# Substitutions in an antibody Fv against a HeH/LEM domain-containing protein

An arginine flanked by glutamates on a helix marks the binding site on this HeH/LEM domain-containing protein. Beside it lies a stretch of loop and strand rich in leucine and phenylalanine. The binder is an antibody Fv with a heavy chain (HC) and a light chain (LC).

Target: MAYRVKARFFDLLDNSFLYEVGDSFPRKGYEPSKERLESLLSSNNTEHKPFIEVSGNGNSLDGLKVDELKAKAAELGIELPSNAKKAEIIELLQAHI

Starting design: VH: QVQLQESGPGLVKPSETLSLTCTVSGFSLTSNAAHWVRQAPGKGLEWLGVISIRGNTGYNTPFTSRLTISVDTSKNQFSLKLSSVTAADTAVYYCARFNGKNFDHWGQGTLVTVSS VL: EIVLTQSPDFQSVTPKEKVTITCRASQSVYSFLHWYQQKPDQSPKLLIKHASTLESGIPSRFSGSGSGTDFTLTINSLEAEDAATYYCQQLDLLPITFGQGTKLEIK

The predicted pose of the binder on its target:
Amino acid sequence: MAYRVKARFFDLLDNSFLYEVGDSFPRKGYEPSKERLESLLSSNNTEHKPFIEVSGNGNSLDGLKVDELKAKAAELGIELPSNAKKAEIIELLQAHI
Amino acid sequence: QVQLQESGPGLVKPSETLSLTCTVSGFSLTSNAAHWVRQAPGKGLEWLGVISIRGNTGYNTPFTSRLTISVDTSKNQFSLKLSSVTAADTAVYYCARFNGKNFDHWGQGTLVTVSS
Amino acid sequence: EIVLTQSPDFQSVTPKEKVTITCRASQSVYSFLHWYQQKPDQSPKLLIKHASTLESGIPSRFSGSGSGTDFTLTINSLEAEDAATYYCQQLDLLPITFGQGTKLEIK
């Protein structure tokens, strides 16, 4: 299960590793406990909001911005129509991944 | 053997900067976060701040404008500077290692007195 | 910030008695709560980690329990050497906070 950081925080239980909004969680090489994940997903904290949220599987294209999707297409050598919408770019990438 | 040792002046004048160094051995500051905690005479423990293994700092809210924590990994040292001190900053200052789960090692502490 | 409130602030106790110290958090800290012992002129010493796990080298008369907001440190048969101040501490979120302390003295 992959997560995306919603609010900037230091992960005290990972030697205060700093996460910025939009980062992937957890960082490579770190495996948080289920209890830690529950605490970071909860809004019942001093910030009154979750620090992380589920981003689907770690390979979901729906979570990427159009510019990021275009960069992936270029990396894979996939040509995009000049007027391609986000959904069309995702379909083209999924057909090749 | 994991060891932490605080050092610095024991007496600081009001309005000046309190400067302390923690020298560590038995571990690397690139592997474990390091923290500063203080205790005013007869009072409880107060967390001041942390420097992460990547060099990012987090400070307790009352200190954000006055506190700087820095690291010199080549000397196995990290430091605290607290500017514009008053008598309220008189305390024993501890450095402590975070082992990924808790504070497992503390320095002996050093008393800093703020007085004219 | 997460406020930790200990009870009692002070207790005078007789050796061999059972002692109970409580710590209440202003919000859930799950099991990310730890207990420290501090004797005069010494640095704090970790007793209990993660609410209930005894730190290596700590006598088995010490135990911890609880989760969420309510936690307890128990000394099952008090020894004279246990006269000290005890602090709970949370590691859920910055800023790290401690309880105000519970001082135990021997009668």

All structures and binding outcomes here are computed, and none is measured. Numbering is sequential along each chain, and residues without an HC or LC label belong to the target. Each mutant is built on and compared with the running best, initially the starting design.

## HC p.Asn56Phe

HC p.Asn56Phe is predicted to bind worse. In CDR-H2, HC Asn56 rests against Leu18. The mutant cannot be placed reliably, so crowding by the larger ring is only a possible explanation.

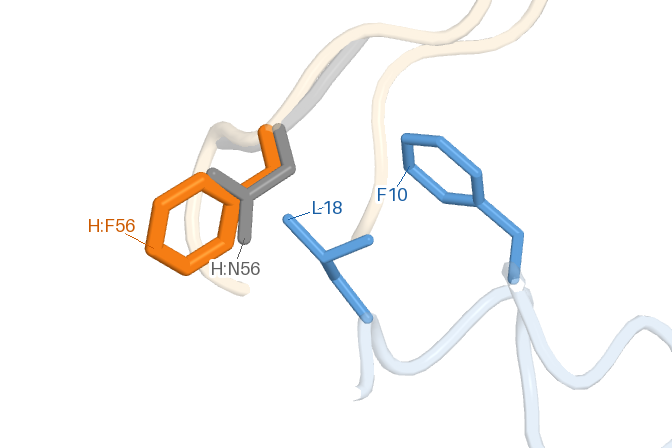
HC p.Asn56Phe near Phe10 and Leu18, with the old side chain gray, the new one orange and target residues blue. These views use one predicted model apiece and draw its polar contacts as dashes; the text follows the consensus of the predictions, so the two can differ.

## LC p.Asp92Arg

LC p.Asp92Arg is computed to be unfavorable. LC Asp92, in CDR-L3, holds Arg36 through a salt bridge and a backbone hydrogen bond. No dependable structure emerges, but reversing the charge probably turns attraction into repulsion.

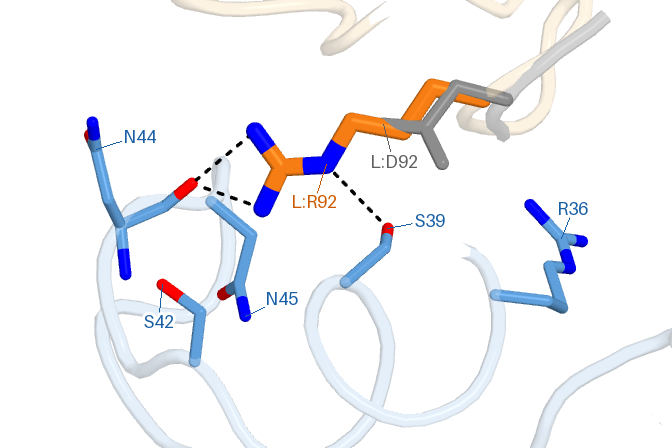
LC p.Asp92Arg with Arg36, Ser39 and Asn45.

## LC p.Phe32Trp

With LC p.Phe32Trp, predicted affinity is lower. LC Phe32 of CDR-L1 nestles among Leu13, Glu35 and Arg36, spanning loop and helix. Tryptophan may fit this space poorly, although its placement is uncertain.

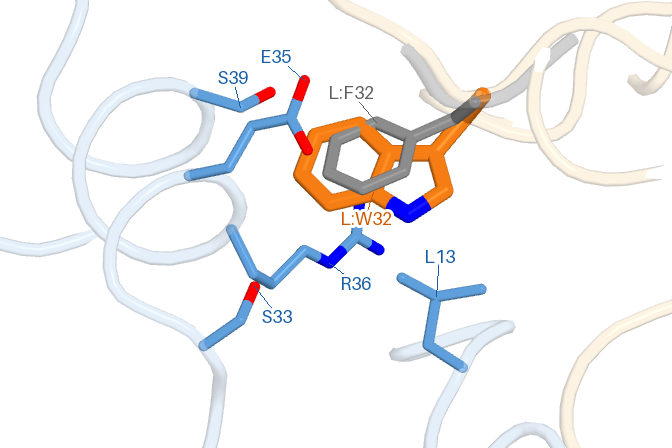
LC p.Phe32Trp among Leu13, Glu35 and Arg36.

## HC p.Arg54Gly

HC p.Arg54Gly leaves predicted binding about the same and is not kept. HC Arg54 in CDR-H2 lies against Phe17, whereas glycine makes no lasting contact. That packing alone seems to contribute little.

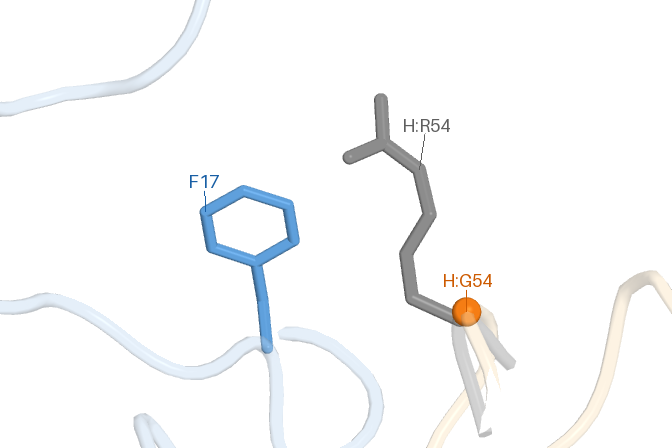
HC p.Arg54Gly beside Phe17.

## HC p.Gly58Ile with LC p.Phe32Gln, p.Leu91Met and p.Leu93Val

Combining HC p.Gly58Ile with LC p.Phe32Gln, p.Leu91Met and p.Leu93Val is predicted to diminish binding greatly. Beforehand, HC Gly58 only grazes Phe10, and LC Leu91 brushes Leu12, Leu13 and Arg36. LC Phe32 sits between loop and helix, while LC Leu93 meets Phe51. Lost hydrophobic packing is plausible, but the mutant's geometry is unresolved and no single substitution can be blamed.

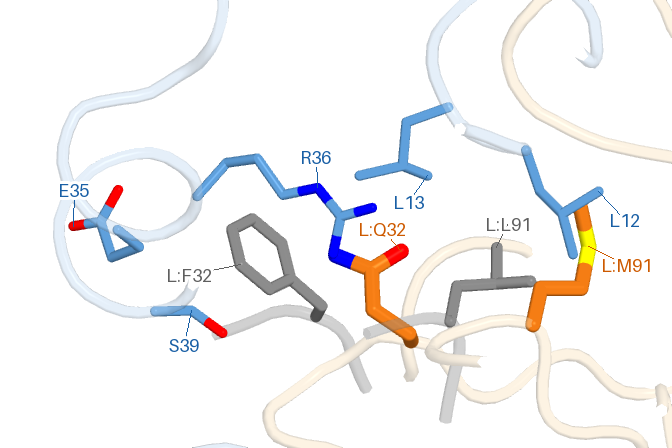
LC p.Phe32Gln and p.Leu91Met near Leu12, Leu13, Glu35 and Arg36.

## HC p.Phe98Trp

HC p.Phe98Trp is predicted to boost binding, and this mutant becomes the running best. In CDR-H3, HC Phe98 contacts Leu12, Leu13 and Asn15. Tryptophan keeps the packing with Leu12 and Asn15 and adds a hydrogen bond to the Leu12 backbone. Its ring NH, a donor that phenylalanine lacks, may explain the gain.

Neighboring contacts shift too. The HC Ser31 backbone bonds to Asn15, and HC Val50 and HC Asn56 reach Phe10. Meanwhile HC Ala33 loses its packing with Asn15, as do HC Val50 and HC Ser52 with Ser16.

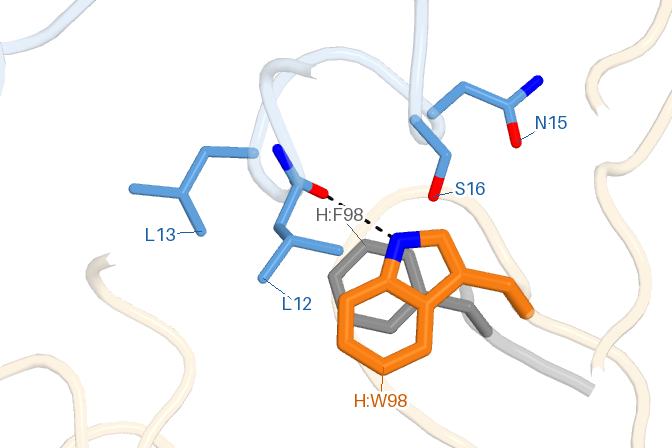
HC p.Phe98Trp with Leu12, Leu13, Asn15 and Ser16.

## LC p.Tyr30Ile

The modelled interface deteriorates sharply with LC p.Tyr30Ile. LC Tyr30 of CDR-L1 lies along the helix over Glu35, Glu38 and Ser39. The mutant has no trustworthy pose, but a branched hydrocarbon probably suits this polar surface less well than a flat, hydroxyl-bearing ring.

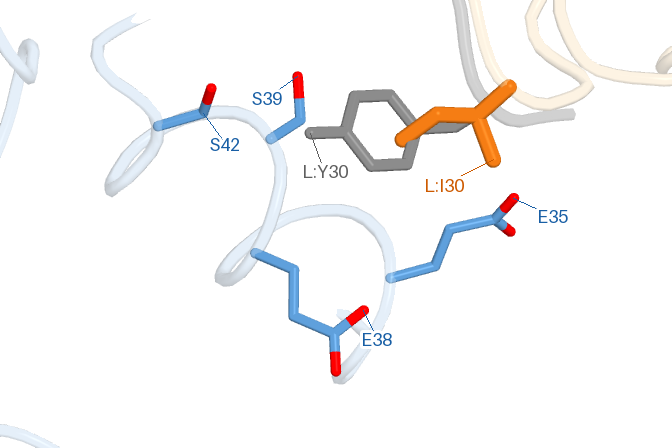
LC p.Tyr30Ile facing Glu35, Glu38 and Ser39.

## LC p.Tyr30Leu

LC p.Tyr30Leu is predicted to bind far worse. The same helix contacts are at stake, and the binding geometry is again uncertain. Leucine branches farther from the backbone than isoleucine, so the branch position alone seems not to be the problem.

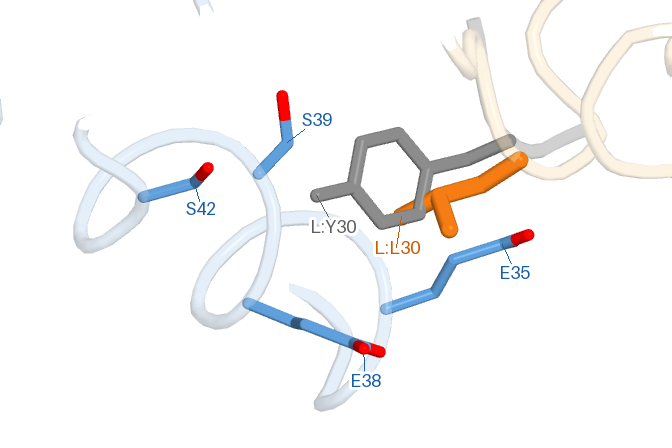
LC p.Tyr30Leu facing Glu35, Glu38 and Ser39.

## HC p.Val50Thr and p.Trp98Met with LC p.Tyr30Thr and p.Leu93Ser

Together, HC p.Val50Thr and p.Trp98Met with LC p.Tyr30Thr and p.Leu93Ser are computed to be strongly unfavorable. The original side chains cover Phe10, Leu12, Asn15, the helix and Phe51. Smaller or more polar replacements may weaken several patches at once, but their effects cannot be separated and no reliable pose shows them.

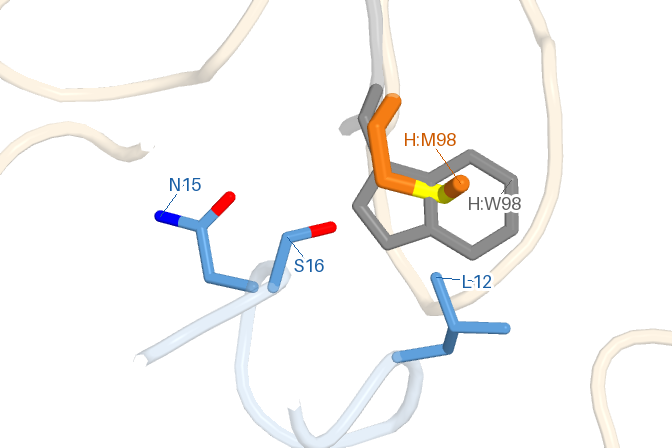
HC p.Trp98Met near Leu12, Asn15 and Ser16, with the mutant laid onto the earlier design's pose.

## HC p.Ser31Thr

Predicted affinity is essentially unchanged by HC p.Ser31Thr, so serine stays. This CDR-H1 position bonds to Asn15 through its backbone, which either residue can supply. A hydrogen bond also appears between HC His35 and Ser16, without evident net benefit.

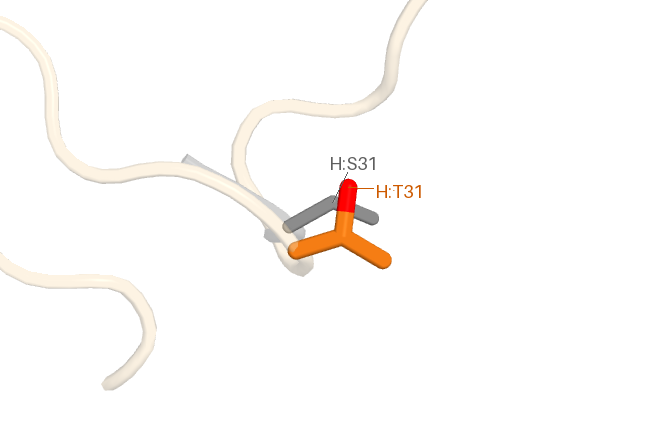
HC p.Ser31Thr, with no target residue close enough to be drawn.

## HC p.Ser52Asp

The modelled interface improves with HC p.Ser52Asp, which joins HC Trp98 in the running best. In CDR-H2, serine scarcely reaches Ser16, whereas aspartate hydrogen-bonds to the Leu18 backbone. HC Arg54 now bonds to that backbone too, and both HC His35 and HC Trp98 bond to Ser16. A carboxylate is a good acceptor for a backbone NH and may help organize this wider network.

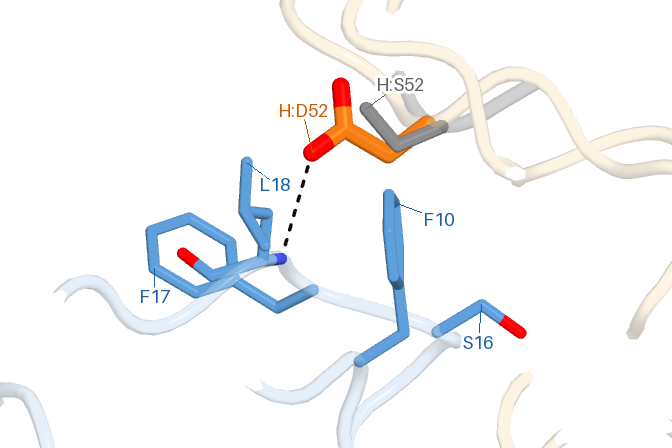
HC p.Ser52Asp with Phe10, Ser16, Phe17 and Leu18.

## HC p.Arg54Leu

Predicted affinity is much lower with HC p.Arg54Leu. Leucine preserves the Phe17 packing but loses the bond to the Leu18 backbone, and a new bond from LC Asp92 to Ser39 does not compensate. Glycine is tolerated here in the starting design, so arginine seems to matter once it bonds to Leu18, perhaps also balancing the charge of HC Asp52.

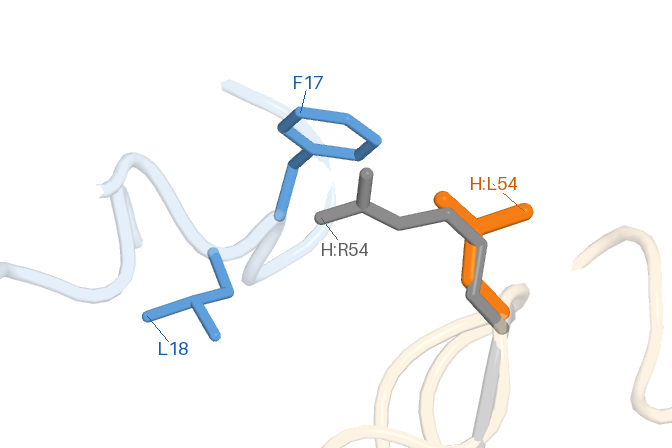
HC p.Arg54Leu beside Phe17 and Leu18.

## HC p.Arg54His

HC p.Arg54His is predicted to diminish binding severely. Histidine only skims Phe17 and makes no bond to Leu18. The bonds from HC Asp52 to Leu18 and from HC His35 and HC Trp98 to Ser16 also vanish, although LC Asp92 gains one to Ser39. Arginine again appears to support the network around HC Asp52.

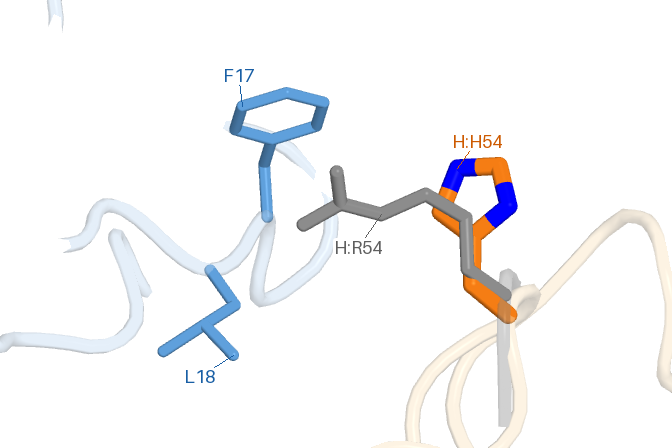
HC p.Arg54His beside Phe17 and Leu18.

## HC p.Asn56Ser

HC p.Asn56Ser is computed to be roughly neutral, leaving the running best unchanged. Asparagine touches Phe10 and Leu18, while serine retains only Leu18. Taken with the phenylalanine mutant, this suggests that a small polar residue is sufficient here.

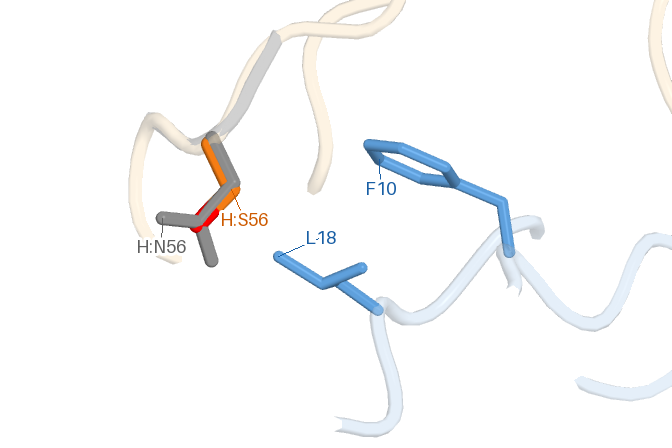
HC p.Asn56Ser near Phe10 and Leu18.

## HC p.Asp52Ser, p.Asn56Ser, p.Gly100Pro and p.Lys101Asp

The mutant carrying HC p.Asp52Ser, p.Asn56Ser, p.Gly100Pro and p.Lys101Asp is predicted to bind better and becomes the running best. With HC Ser52 restored, both CDR-H2 hydrogen bonds to Leu18 disappear, though HC Ser56 still leans on that residue. In CDR-H3, HC Pro100 keeps glycine's backbone-to-backbone bond with Asn15. HC Asp101 settles against Leu13, where lysine only brushes Leu12 and Leu13.

Proline may stiffen the loop in a useful shape, and the shorter aspartate may fit more closely. Neither is tested alone, so the gain belongs to the combination.

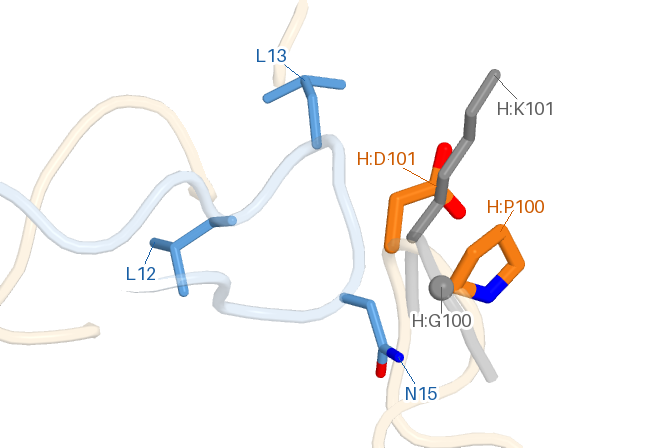
HC p.Gly100Pro and p.Lys101Asp with Leu12, Leu13 and Asn15.

## HC p.Trp98Leu

With HC p.Trp98Leu, the modelled interface deteriorates. Leucine hardly reaches Leu12 and cannot reproduce tryptophan's hydrogen bonds to Leu12 and Ser16. HC Ile53 gains contact with Phe17, but HC Ser56, HC Pro100 and HC Asp101 lose their holds on Leu18, Asn15 and Leu13, respectively. The large ring probably helps seat its neighbors.

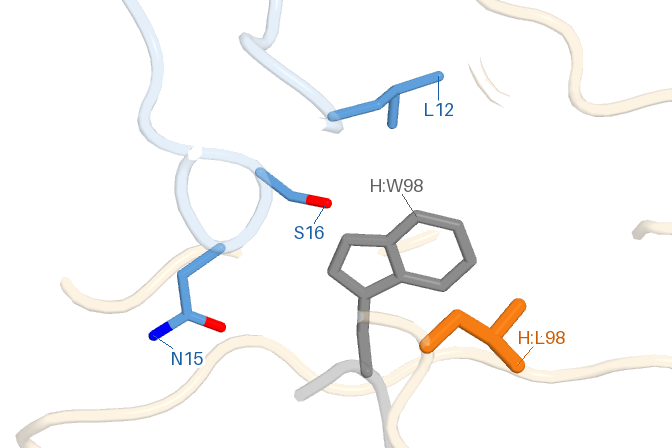
HC p.Trp98Leu near Leu12, Asn15 and Ser16.

## HC p.His35Gln

HC p.His35Gln is computed to be highly unfavorable. HC His35 in CDR-H1 hydrogen-bonds to Ser16, while glutamine finds no stable target partner. HC Trp98 also loses its Ser16 bond, HC Val50 shifts from Phe10 to Ser16, and HC Ala33 and HC Ser52 regain their starting packing. Polarity alone seems insufficient, perhaps because the rigid histidine ring aims the bond more precisely.

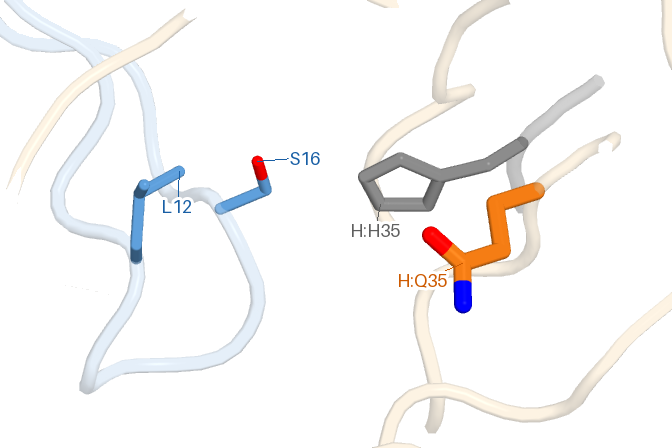
HC p.His35Gln with Leu12 and Ser16.

## HC p.Ser31Asp and p.Arg54Lys with LC p.Tyr30Gly and p.Ile96Leu

Predicted affinity is lower when HC p.Ser31Asp and p.Arg54Lys are combined with LC p.Tyr30Gly and p.Ile96Leu. HC Asp31 keeps the backbone bond to Asn15, and LC Leu96 still meets Leu12. However, HC Lys54 only grazes Phe17, LC Gly30 retains just a faint touch on Glu35, and LC Leu91 loses its packing with Leu12.

Uncovering the helix may contribute, but that change is not isolated. The contacts do not explain why the loss is milder than with isoleucine or leucine at LC position 30.

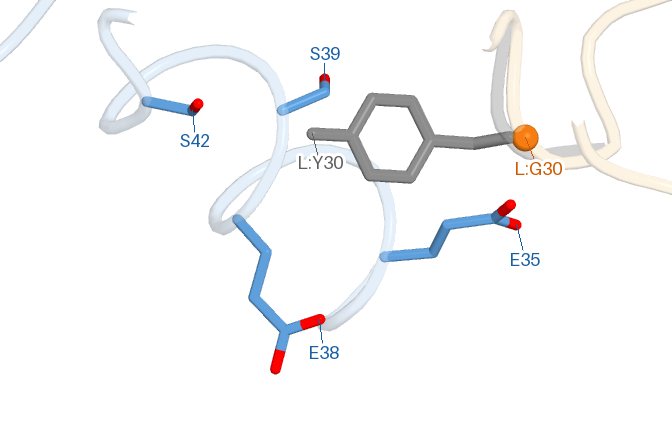
LC p.Tyr30Gly facing Glu35, Glu38 and Ser39.

## The final design

The best design overall carries HC p.Asn56Ser, p.Phe98Trp, p.Gly100Pro and p.Lys101Asp, with the LC unchanged. It is predicted to bind far better than the starting design, and its interface is modelled with confidence.

Final design: VH: QVQLQESGPGLVKPSETLSLTCTVSGFSLTSNAAHWVRQAPGKGLEWLGVISIRGSTGYNTPFTSRLTISVDTSKNQFSLKLSSVTAADTAVYYCARWNPDNFDHWGQGTLVTVSS VL: EIVLTQSPDFQSVTPKEKVTITCRASQSVYSFLHWYQQKPDQSPKLLIKHASTLESGIPSRFSGSGSGTDFTLTINSLEAEDAATYYCQQLDLLPITFGQGTKLEIK

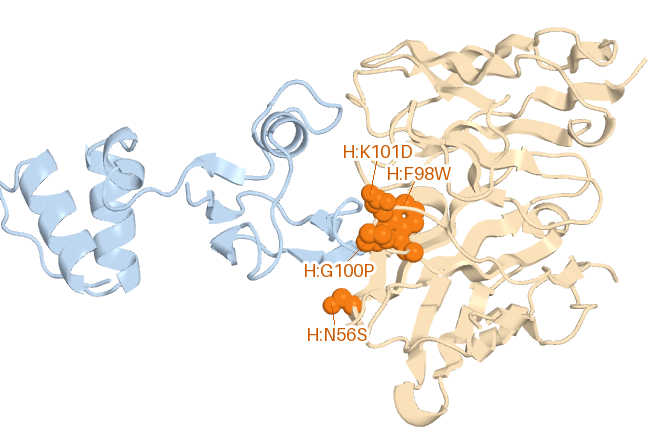
The whole final complex, with the target pale blue, the binder pale orange and the side chains that differ from the start as orange spheres.

## What this target wants from a binder

Along the helix, the predictions favor an acidic LC Asp92 opposite Arg36, with aromatic cover from LC Tyr30 and LC Phe32. LC Ser31 bonds to Glu35, and hydrophobic CDR-L3 residues meet Phe10, Leu12, Leu13 and Phe51, though none of these supporting residues is tested alone.

From Leu12 to Ser16, the predictions favor rings that can also hydrogen-bond: HC Trp98 and HC His35. HC Pro100 and HC Asp101 are favored as part of a combination. Near Leu18, a small polar residue suffices at HC position 56, and HC Arg54 appears important when HC Asp52 accompanies it.

The predictions disfavor a positive charge facing Arg36, branched hydrocarbons at LC position 30, bulkier rings at LC position 32 or HC position 56, and replacements that break the hydrogen bonds to Ser16.